# Reading side-chain changes in a minibinder against single-stranded DNA-binding protein

The target, a single-stranded DNA-binding protein from Campylobacterales: MFNKVILLGNLTRDIELKNAGGLMIGAAGIAVTRKFSGANGEKREETCFIDITFFGRQAEIANQYLNKGSKVLVEGRLKFDQWQDQNGNNRSKHSVVVESMEMLGNQNEPRNPQQAQTNRQNRPKQNIDVDMDDQEIPF

The starting binder, 68 residues long: SSFFAQMKGMFEEIKDYLTDEQMEMFLGVMSFVQEMEREGDGSEYLMRMLHDMLYEFKEEILRRARNQ

Modelled complex:
């Protein structure tokens, strides 16, 4: 069995950050546009929209450095959820759970330089560098 | 059964293998979900997402414990 999604696109909104009892959750959407030729040779565009979710440290980094319109490369898995809403209606949603990301832009100048300054080293965390190896659990 | 009850069951499977930080995280998420369920207006989508995350975490903890 294999489930992998790779998307290069632009955030559709600012990250919504939520603290779930100590676990950070970052929610946003991504827009991916492709250009291609139709059957008659016309130039065509398609834009795909899908929600993406960050967990833990990646959620914090995404919220610190990304905004609506930011260009990102995300790797993750496709997740399908079904539930019943308050009105009893069946709802469903596909989303991507982000496992790694790379910010495509200037990494030397975060959105707010004072926010990037911490009690630690002056270097911001690498945007997708956290390798999810067997020695670390994602949160 | 409720999301909280399922998470409690997961916790009982792994609690002896957790570090203090992992313990705090797991109990924090459980408490958060318990409050969402008590209020009755919590997002089932969010609770399911948290449940699935904790399930994967539990499986990884058990996998590591068995490979010791």
């Amino acid at each position: 069995m294999f489930n992998k999604v790779i998307l290069l696109g632009n955030l559709t909104r600012d990250i919504e950050l939520k603290n779930a009892g100590g676990l950070m959750i970052g929610a946003a959407g991504i827009a991916v546009t492709r250009k291609f030729s139709g059957a008659n040779g016309e130039k065509r565009e398609e834009t795909c929209f899908i929600d993406i979710t960050f967990f833990g440290r990646q959620a914090e980094i995404a919220n610190q450095y990304l905004n609506k319109g930011s260009k990102v490369l995300v790797e993750g898995r496709l997740k399908f959820d079904q539930w019943q809403d308050q009105n009893g209606n069946n709802r469903s949603k596909h989303s991507v759970v982000v496992e790694s990301m790379e910010m495509l832009g200037n990494q030397n100048e975060p959105r707010n330089p004072q926010q990037a300054q911490t009690n630690r080293q002056n270097r911001p965390k690498q945007n997708i560098d956290v390798d999810m190896d067997d020695q670390e659990i994602p949160f | 059964s409720s999301f909280f009850a399922q998470m409690k069951g997961m916790f009982e499977e792994i609690k002896d293998y957790l570090t203090d930080e992992q313990m705090e995280m797991f109990l924090g998420v459980m408490s958060f979900v318990q409050e969402m369920e008590r209020e009755g207006d919590g997002s089932e989508y969010l609770m399911r997402m948290l449940h699935d995350m904790l399930y994967e975490f539990k499986e990884e903890i058990l996998r590591r414990a068995r490979n010791q």

The site lay mostly on the target's strands, where nonpolar Ala20, Ile25, Phe55 and Trp83 mixed with charged Lys18, Lys79 and Asp81. Target loops added Leu23 and Phe139. The starting binder faced this surface with helices 2 and 3.

All structures and binding outcomes here came from a computational model judging predicted interfaces, and none was measured. Each design was built on the best so far, called the current lead.

## Design 1

The change p.Met49Glu replaced a helix 3 methionine that rested against target Thr53 and Phe55. Per the model, binding moved downward relative to the current lead, still the starting binder. No reliable pose emerged, but a charge probably suited this largely nonpolar spot poorly.

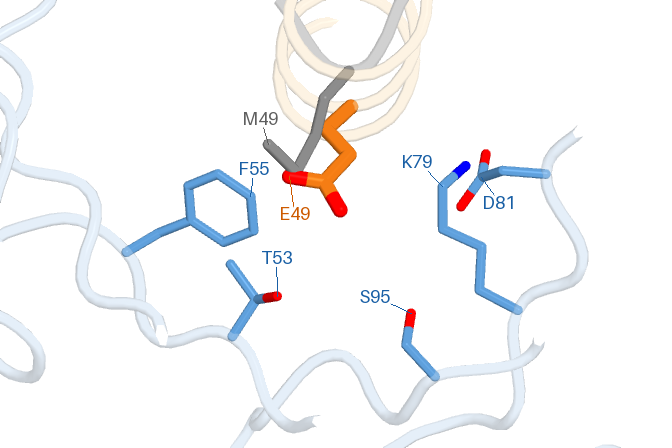
The change p.Met49Glu, with the old side chain gray, the new one orange and target residues, including Thr53 and Phe55, blue. Throughout, dashed lines are the polar contacts of just the one model drawn; only those that persist from model to model count as bonds in the text.

## Design 2

Next, p.Met49Asp put a shorter acid in place of the same contact with target Thr53 and Phe55. The variant was expected to fall short of the current lead. Its placement was uncertain, though aspartate plausibly shared glutamate's cost of shedding water.

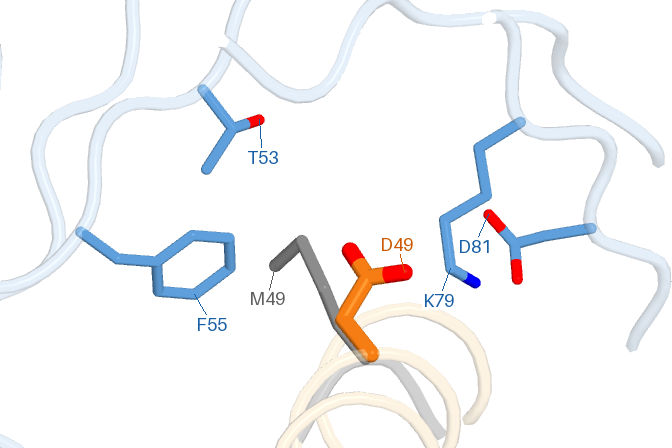
The change p.Met49Asp, overlaid on the earlier pose near target Thr53 and Phe55.

## Design 3

This design paired p.Phe32Leu in helix 2 with p.Arg48Ser in helix 3. The phenylalanine had touched target Ala20, and the arginine had hydrogen-bonded to the backbone of target Gln82. The variant was predicted to bind far more avidly and became the current lead, carrying both changes forward.

Leu32 met target Lys18 and Ala20, while Ser48 hydrogen-bonded to target Asp81. The pose shifted, bringing binder Phe3 onto target Trp83 and binder Met36 onto target Lys18, while some contacts lapsed, including binder Leu50 with target Ala20. Smaller side chains may have let the helices settle better, but neither change could be credited alone.

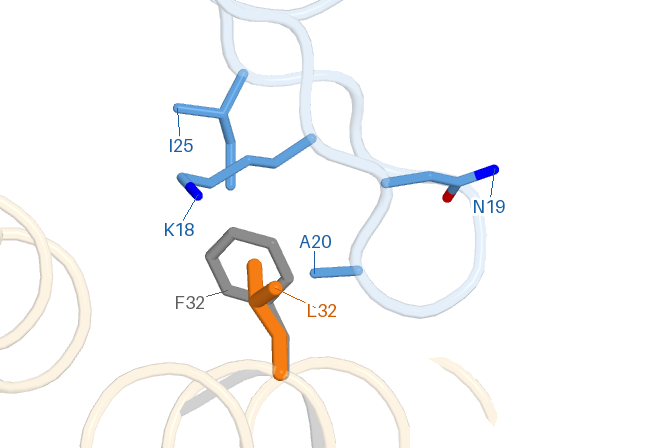
The change p.Phe32Leu near target Lys18 and Ala20, with the old binder overlaid on the new pose.

## Design 4

In helix 2, p.Glu24Ile and p.Glu37Gly replaced glutamates that only grazed target Gly21 and Gln86, respectively. Modelled binding dropped far below that of the current lead. No dependable pose resulted, and such marginal contacts did not explain the loss, although glycine can destabilize a helix.

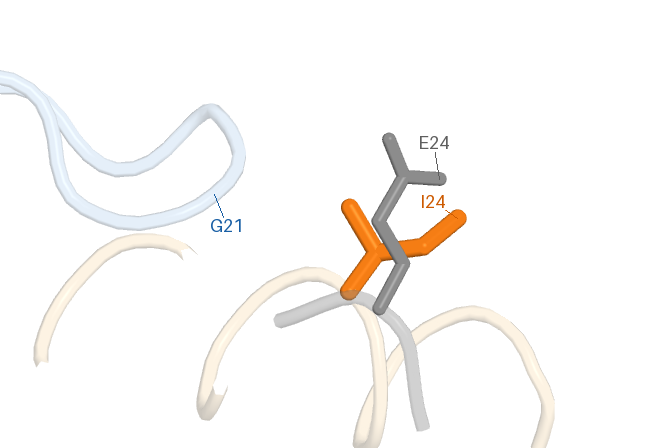
The change p.Glu24Ile, overlaid on the earlier pose near target Gly21.

## Design 5

Here p.Met25Ile accompanied p.Leu50Tyr. Met25 in helix 2 had brushed target Ala20 and Gly21, and Leu50 in helix 3 had leaned on target Ile25. The variant was expected to fall far short of the current lead. It could not be placed reliably. Tyrosine may have crowded the interface, or branched isoleucine may have fitted the helix poorly.

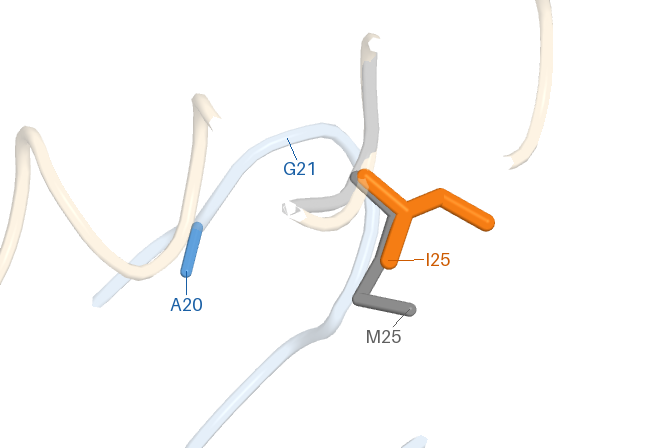
The change p.Met25Ile, overlaid on the earlier pose near target Ala20 and Gly21.

## Design 6

Helix 3 received p.Tyr45Asn and p.Met49Val. Tyr45 had lain against target Trp83 and Lys93, while Met49 by now reached target Thr53, Phe55, Lys79 and Val97. The variant was predicted to bind much less avidly than the current lead.

Asn45 kept target Lys93 and hydrogen-bonded to target Asp81, but lost the tryptophan. Val49 retained only target Phe55 and Lys79. The new bond and contacts gained elsewhere apparently could not repay the lost packing.

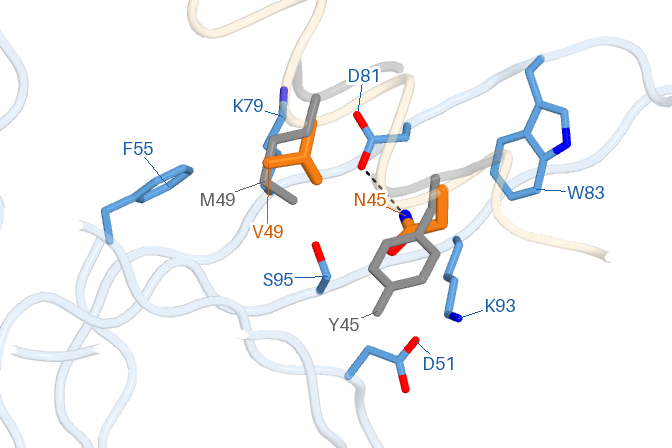
The changes p.Tyr45Asn and p.Met49Val among target Phe55, Lys79, Asp81, Trp83 and Lys93.

## Design 7

Alone, p.Tyr45Gln exchanged the ring beside target Trp83 and Lys93 for a flexible amide. Per the model, binding moved sharply downward from the current lead. The pose was unresolved, but the result suggested that aromatic packing mattered here.

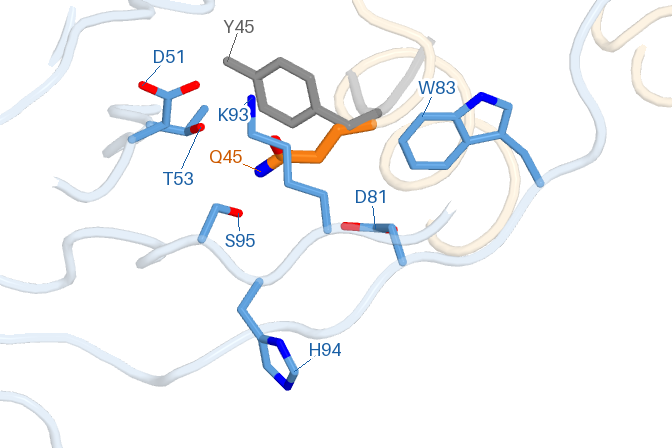
The change p.Tyr45Gln, overlaid on the earlier pose near target Trp83 and Lys93.

## Design 8

This design combined p.Met49Val, at the contact with target Thr53, Phe55, Lys79 and Val97, with p.Asp52Glu. Asp52 in helix 3 had formed a salt bridge with target Lys79, close to the like-charged target Asp81. The variant was expected to trail the current lead by a wide margin. No trustworthy pose emerged. Valine probably lacked methionine's reach, and the longer acid's effect could not be separated.

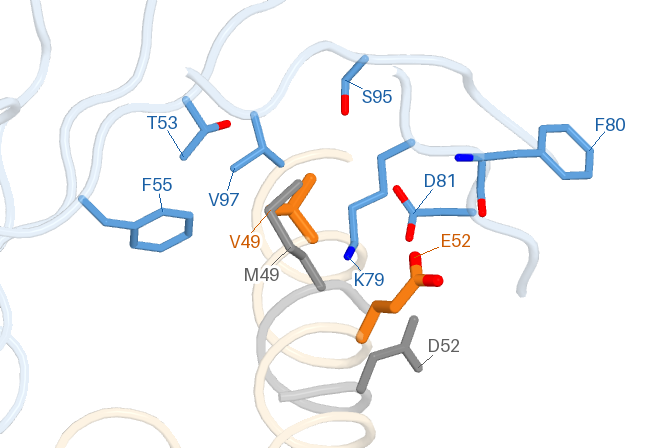
The changes p.Met49Val and p.Asp52Glu near target Phe55, Lys79 and Asp81.

## Design 9

The change p.Val29Ile enlarged a helix 2 contact with target Ala20, while p.Tyr45Arg replaced the ring against target Trp83 and Lys93. The variant was predicted to bind far less avidly than the current lead. Its contacts were uncertain, though arginine may have both lost ring packing and repelled the lysine.

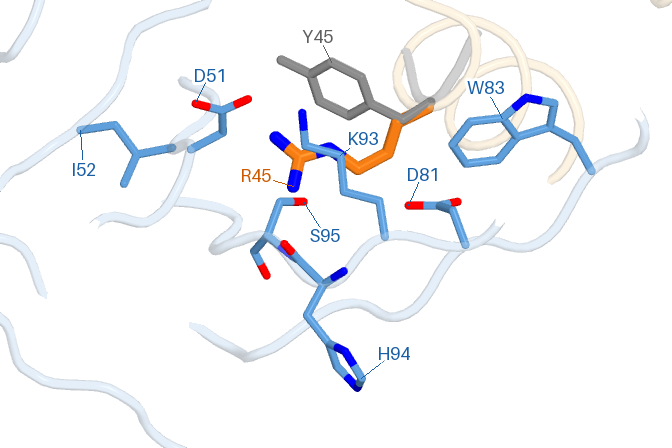
The change p.Tyr45Arg, overlaid on the earlier pose near target Trp83 and Lys93.

## Design 10

The change p.Met49Asp returned, now where methionine touched target Lys79 and Val97 as well as Thr53 and Phe55. Computed binding fell steeply relative to the current lead. There was no reliable pose, but a more extensively packed methionine plausibly left more to lose than in design 2.

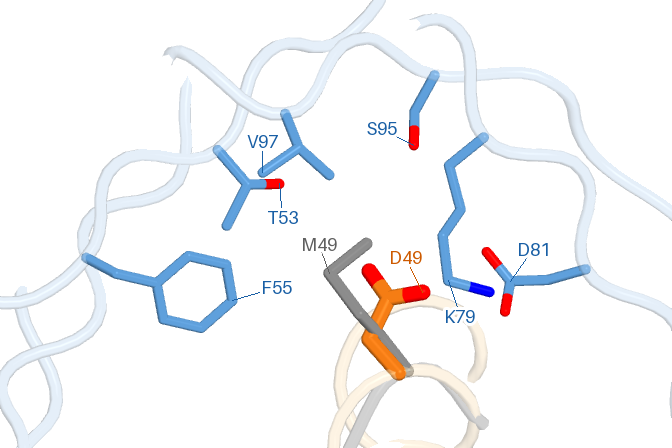
The change p.Met49Asp, overlaid on the earlier pose near target Thr53, Phe55, Lys79 and Val97.

## Design 11

With p.Leu32Ile, the leucine against target Lys18 and Ala20 became its isomer. The variant was expected to fall far short of the current lead. The model settled on no clear placement. Isoleucine branches nearer the backbone, so shape probably mattered beyond hydrophobicity.

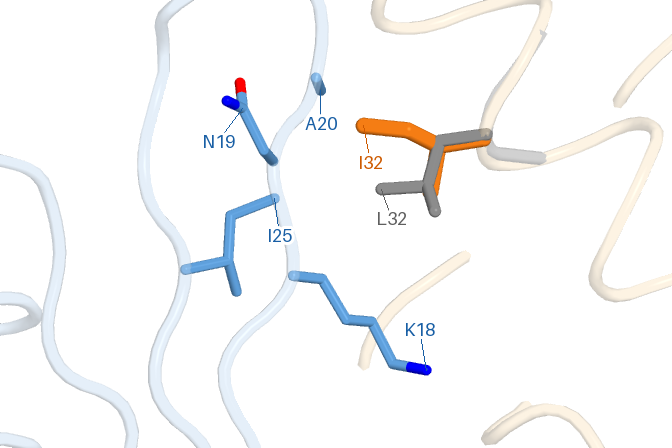
The change p.Leu32Ile, overlaid on the earlier pose near target Lys18 and Ala20.

## Design 12

The change p.Ser48Asn enlarged the residue hydrogen-bonded to target Asp81. The variant was predicted to bind less avidly than the current lead. Asn48 kept that bond and touched target Trp83, to which binder Glu44 gained a hydrogen bond. However, binder Met49 lost target Thr53, suggesting that the extra bulk disturbed neighbouring packing.

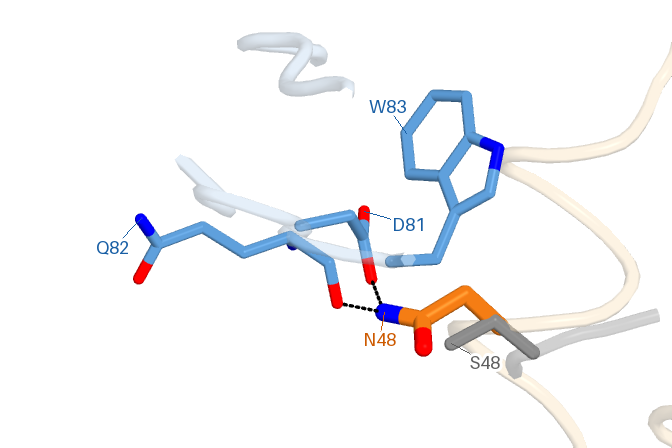
The change p.Ser48Asn beside target Asp81, Gln82 and Trp83.

## Design 13

Together, p.Phe3His in helix 1 and p.Glu44Met in helix 3 altered residues that both touched target Trp83. Per the model, binding moved downward from the current lead. Met44 contacted target Trp83 and Asp85, whereas His3 found no lasting partner. Losing the phenylalanine contact may have outweighed anything methionine added.

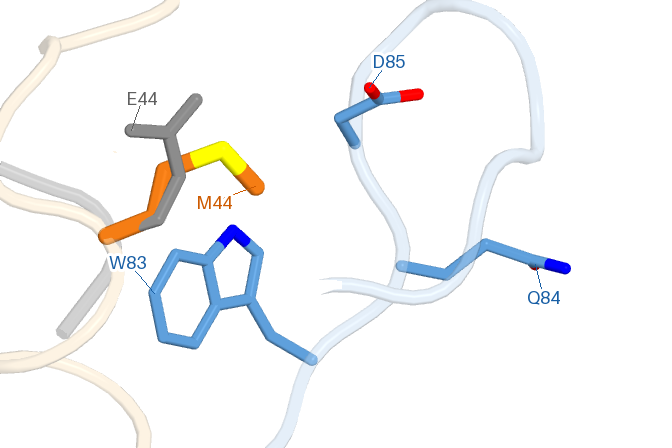
The change p.Glu44Met beside target Trp83, Gln84 and Asp85.

## Design 14

Here p.Leu32Ile, at the contact with target Lys18 and Ala20, joined p.Glu44Asp, which shortened the acid against target Trp83. The variant was expected to lag far behind the current lead. Its pose was undetermined. Isoleucine alone had sufficed for a large predicted loss, so this said little about aspartate.

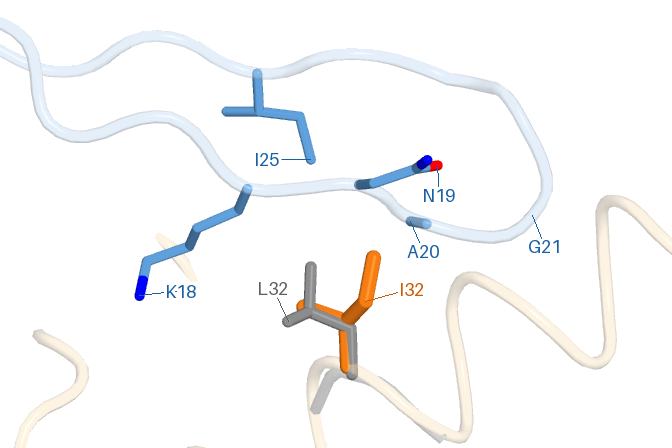
The change p.Leu32Ile, overlaid on the earlier pose near target Lys18, Ala20 and Ile25.

## Design 15

The change p.Ser43Lys replaced a serine, in the loop before helix 3, that had no consistent target contact. The variant was predicted to bind more avidly and became the current lead.

Lys43 formed a salt bridge with target Glu16. Binder Met25, Val29 and Tyr45 also gained contacts with target Gly22, Phe139 and Ser95, respectively. The positive charge probably helped directly, and may have offset repulsion between binder Asp41 and target Glu16.

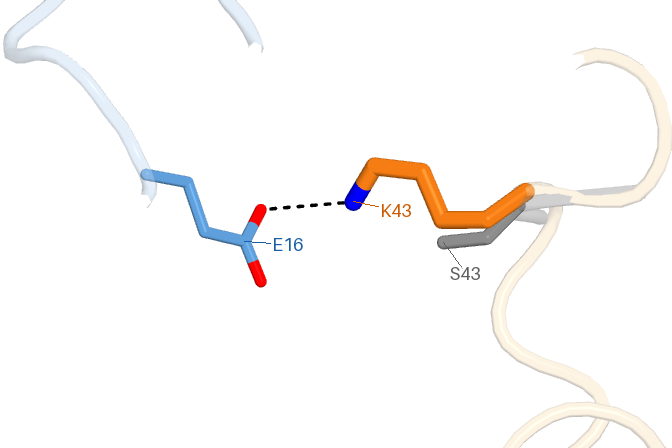
The change p.Ser43Lys beside target Glu16.

## Design 16

This design combined p.Val29Tyr and p.Glu44Val. Val29 had nestled against target Ala20 and Phe139, and Glu44 against target Trp83. Modelled binding moved far below that of the current lead. No firm pose emerged. Tyrosine may have been too bulky, or valine may have unsettled the start of helix 3.

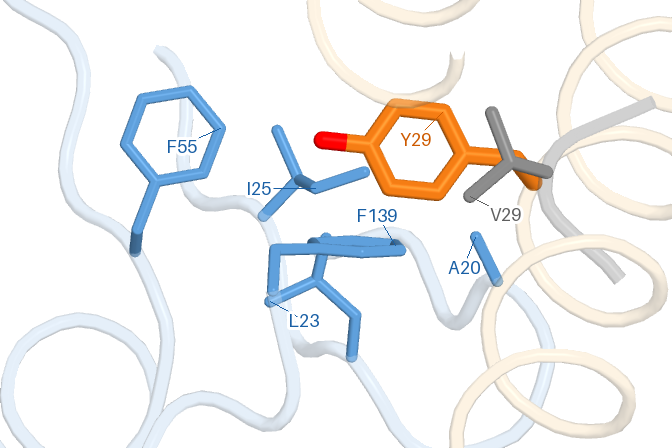
The change p.Val29Tyr, overlaid on the earlier pose near target Ala20 and Phe139.

## The best design and what the target wanted

Design 15 ranked best overall, carrying p.Phe32Leu, p.Ser43Lys and p.Arg48Ser. Its interface was modelled with confidence, and its predicted binding far exceeded the starting binder's.

Its sequence: SSFFAQMKGMFEEIKDYLTDEQMEMFLGVMSLVQEMEREGDGKEYLMSMLHDMLYEFKEEILRRARNQ

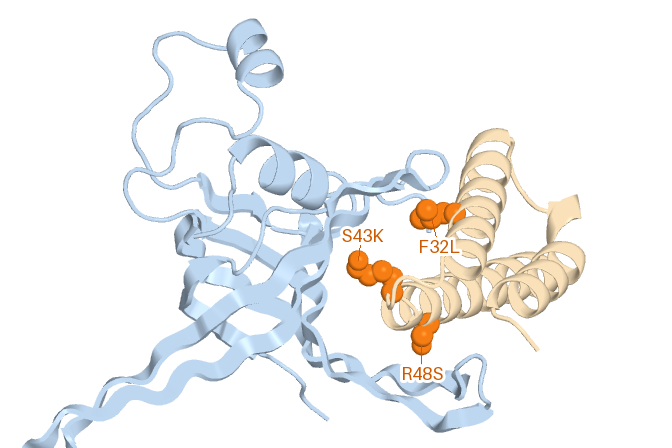
The final complex, with the target pale blue, the binder pale orange and side chains differing from the start as orange spheres.

The predictions favored a long, nonpolar Met49 across target Thr53, Phe55, Lys79 and Val97, an aromatic Tyr45 against target Trp83 and Lys93, and leucine's shape at position 32 beside target Lys18 and Ala20. Binder Phe3 added packing against target Trp83, while binder Met25, Val29, Met53, Leu54 and Phe57 gathered around target Phe139, though none of these was tested alone.

Among polar contacts, the predictions favored a small Ser48 bonded to target Asp81 and a positive Lys43 facing target Glu16, with binder Asp52 still paired to target Lys79. They disfavored acids at binder position 49, losing the ring at 45, isoleucine at 32 and asparagine at 48. New hydrogen bonds did not appear to compensate for lost packing.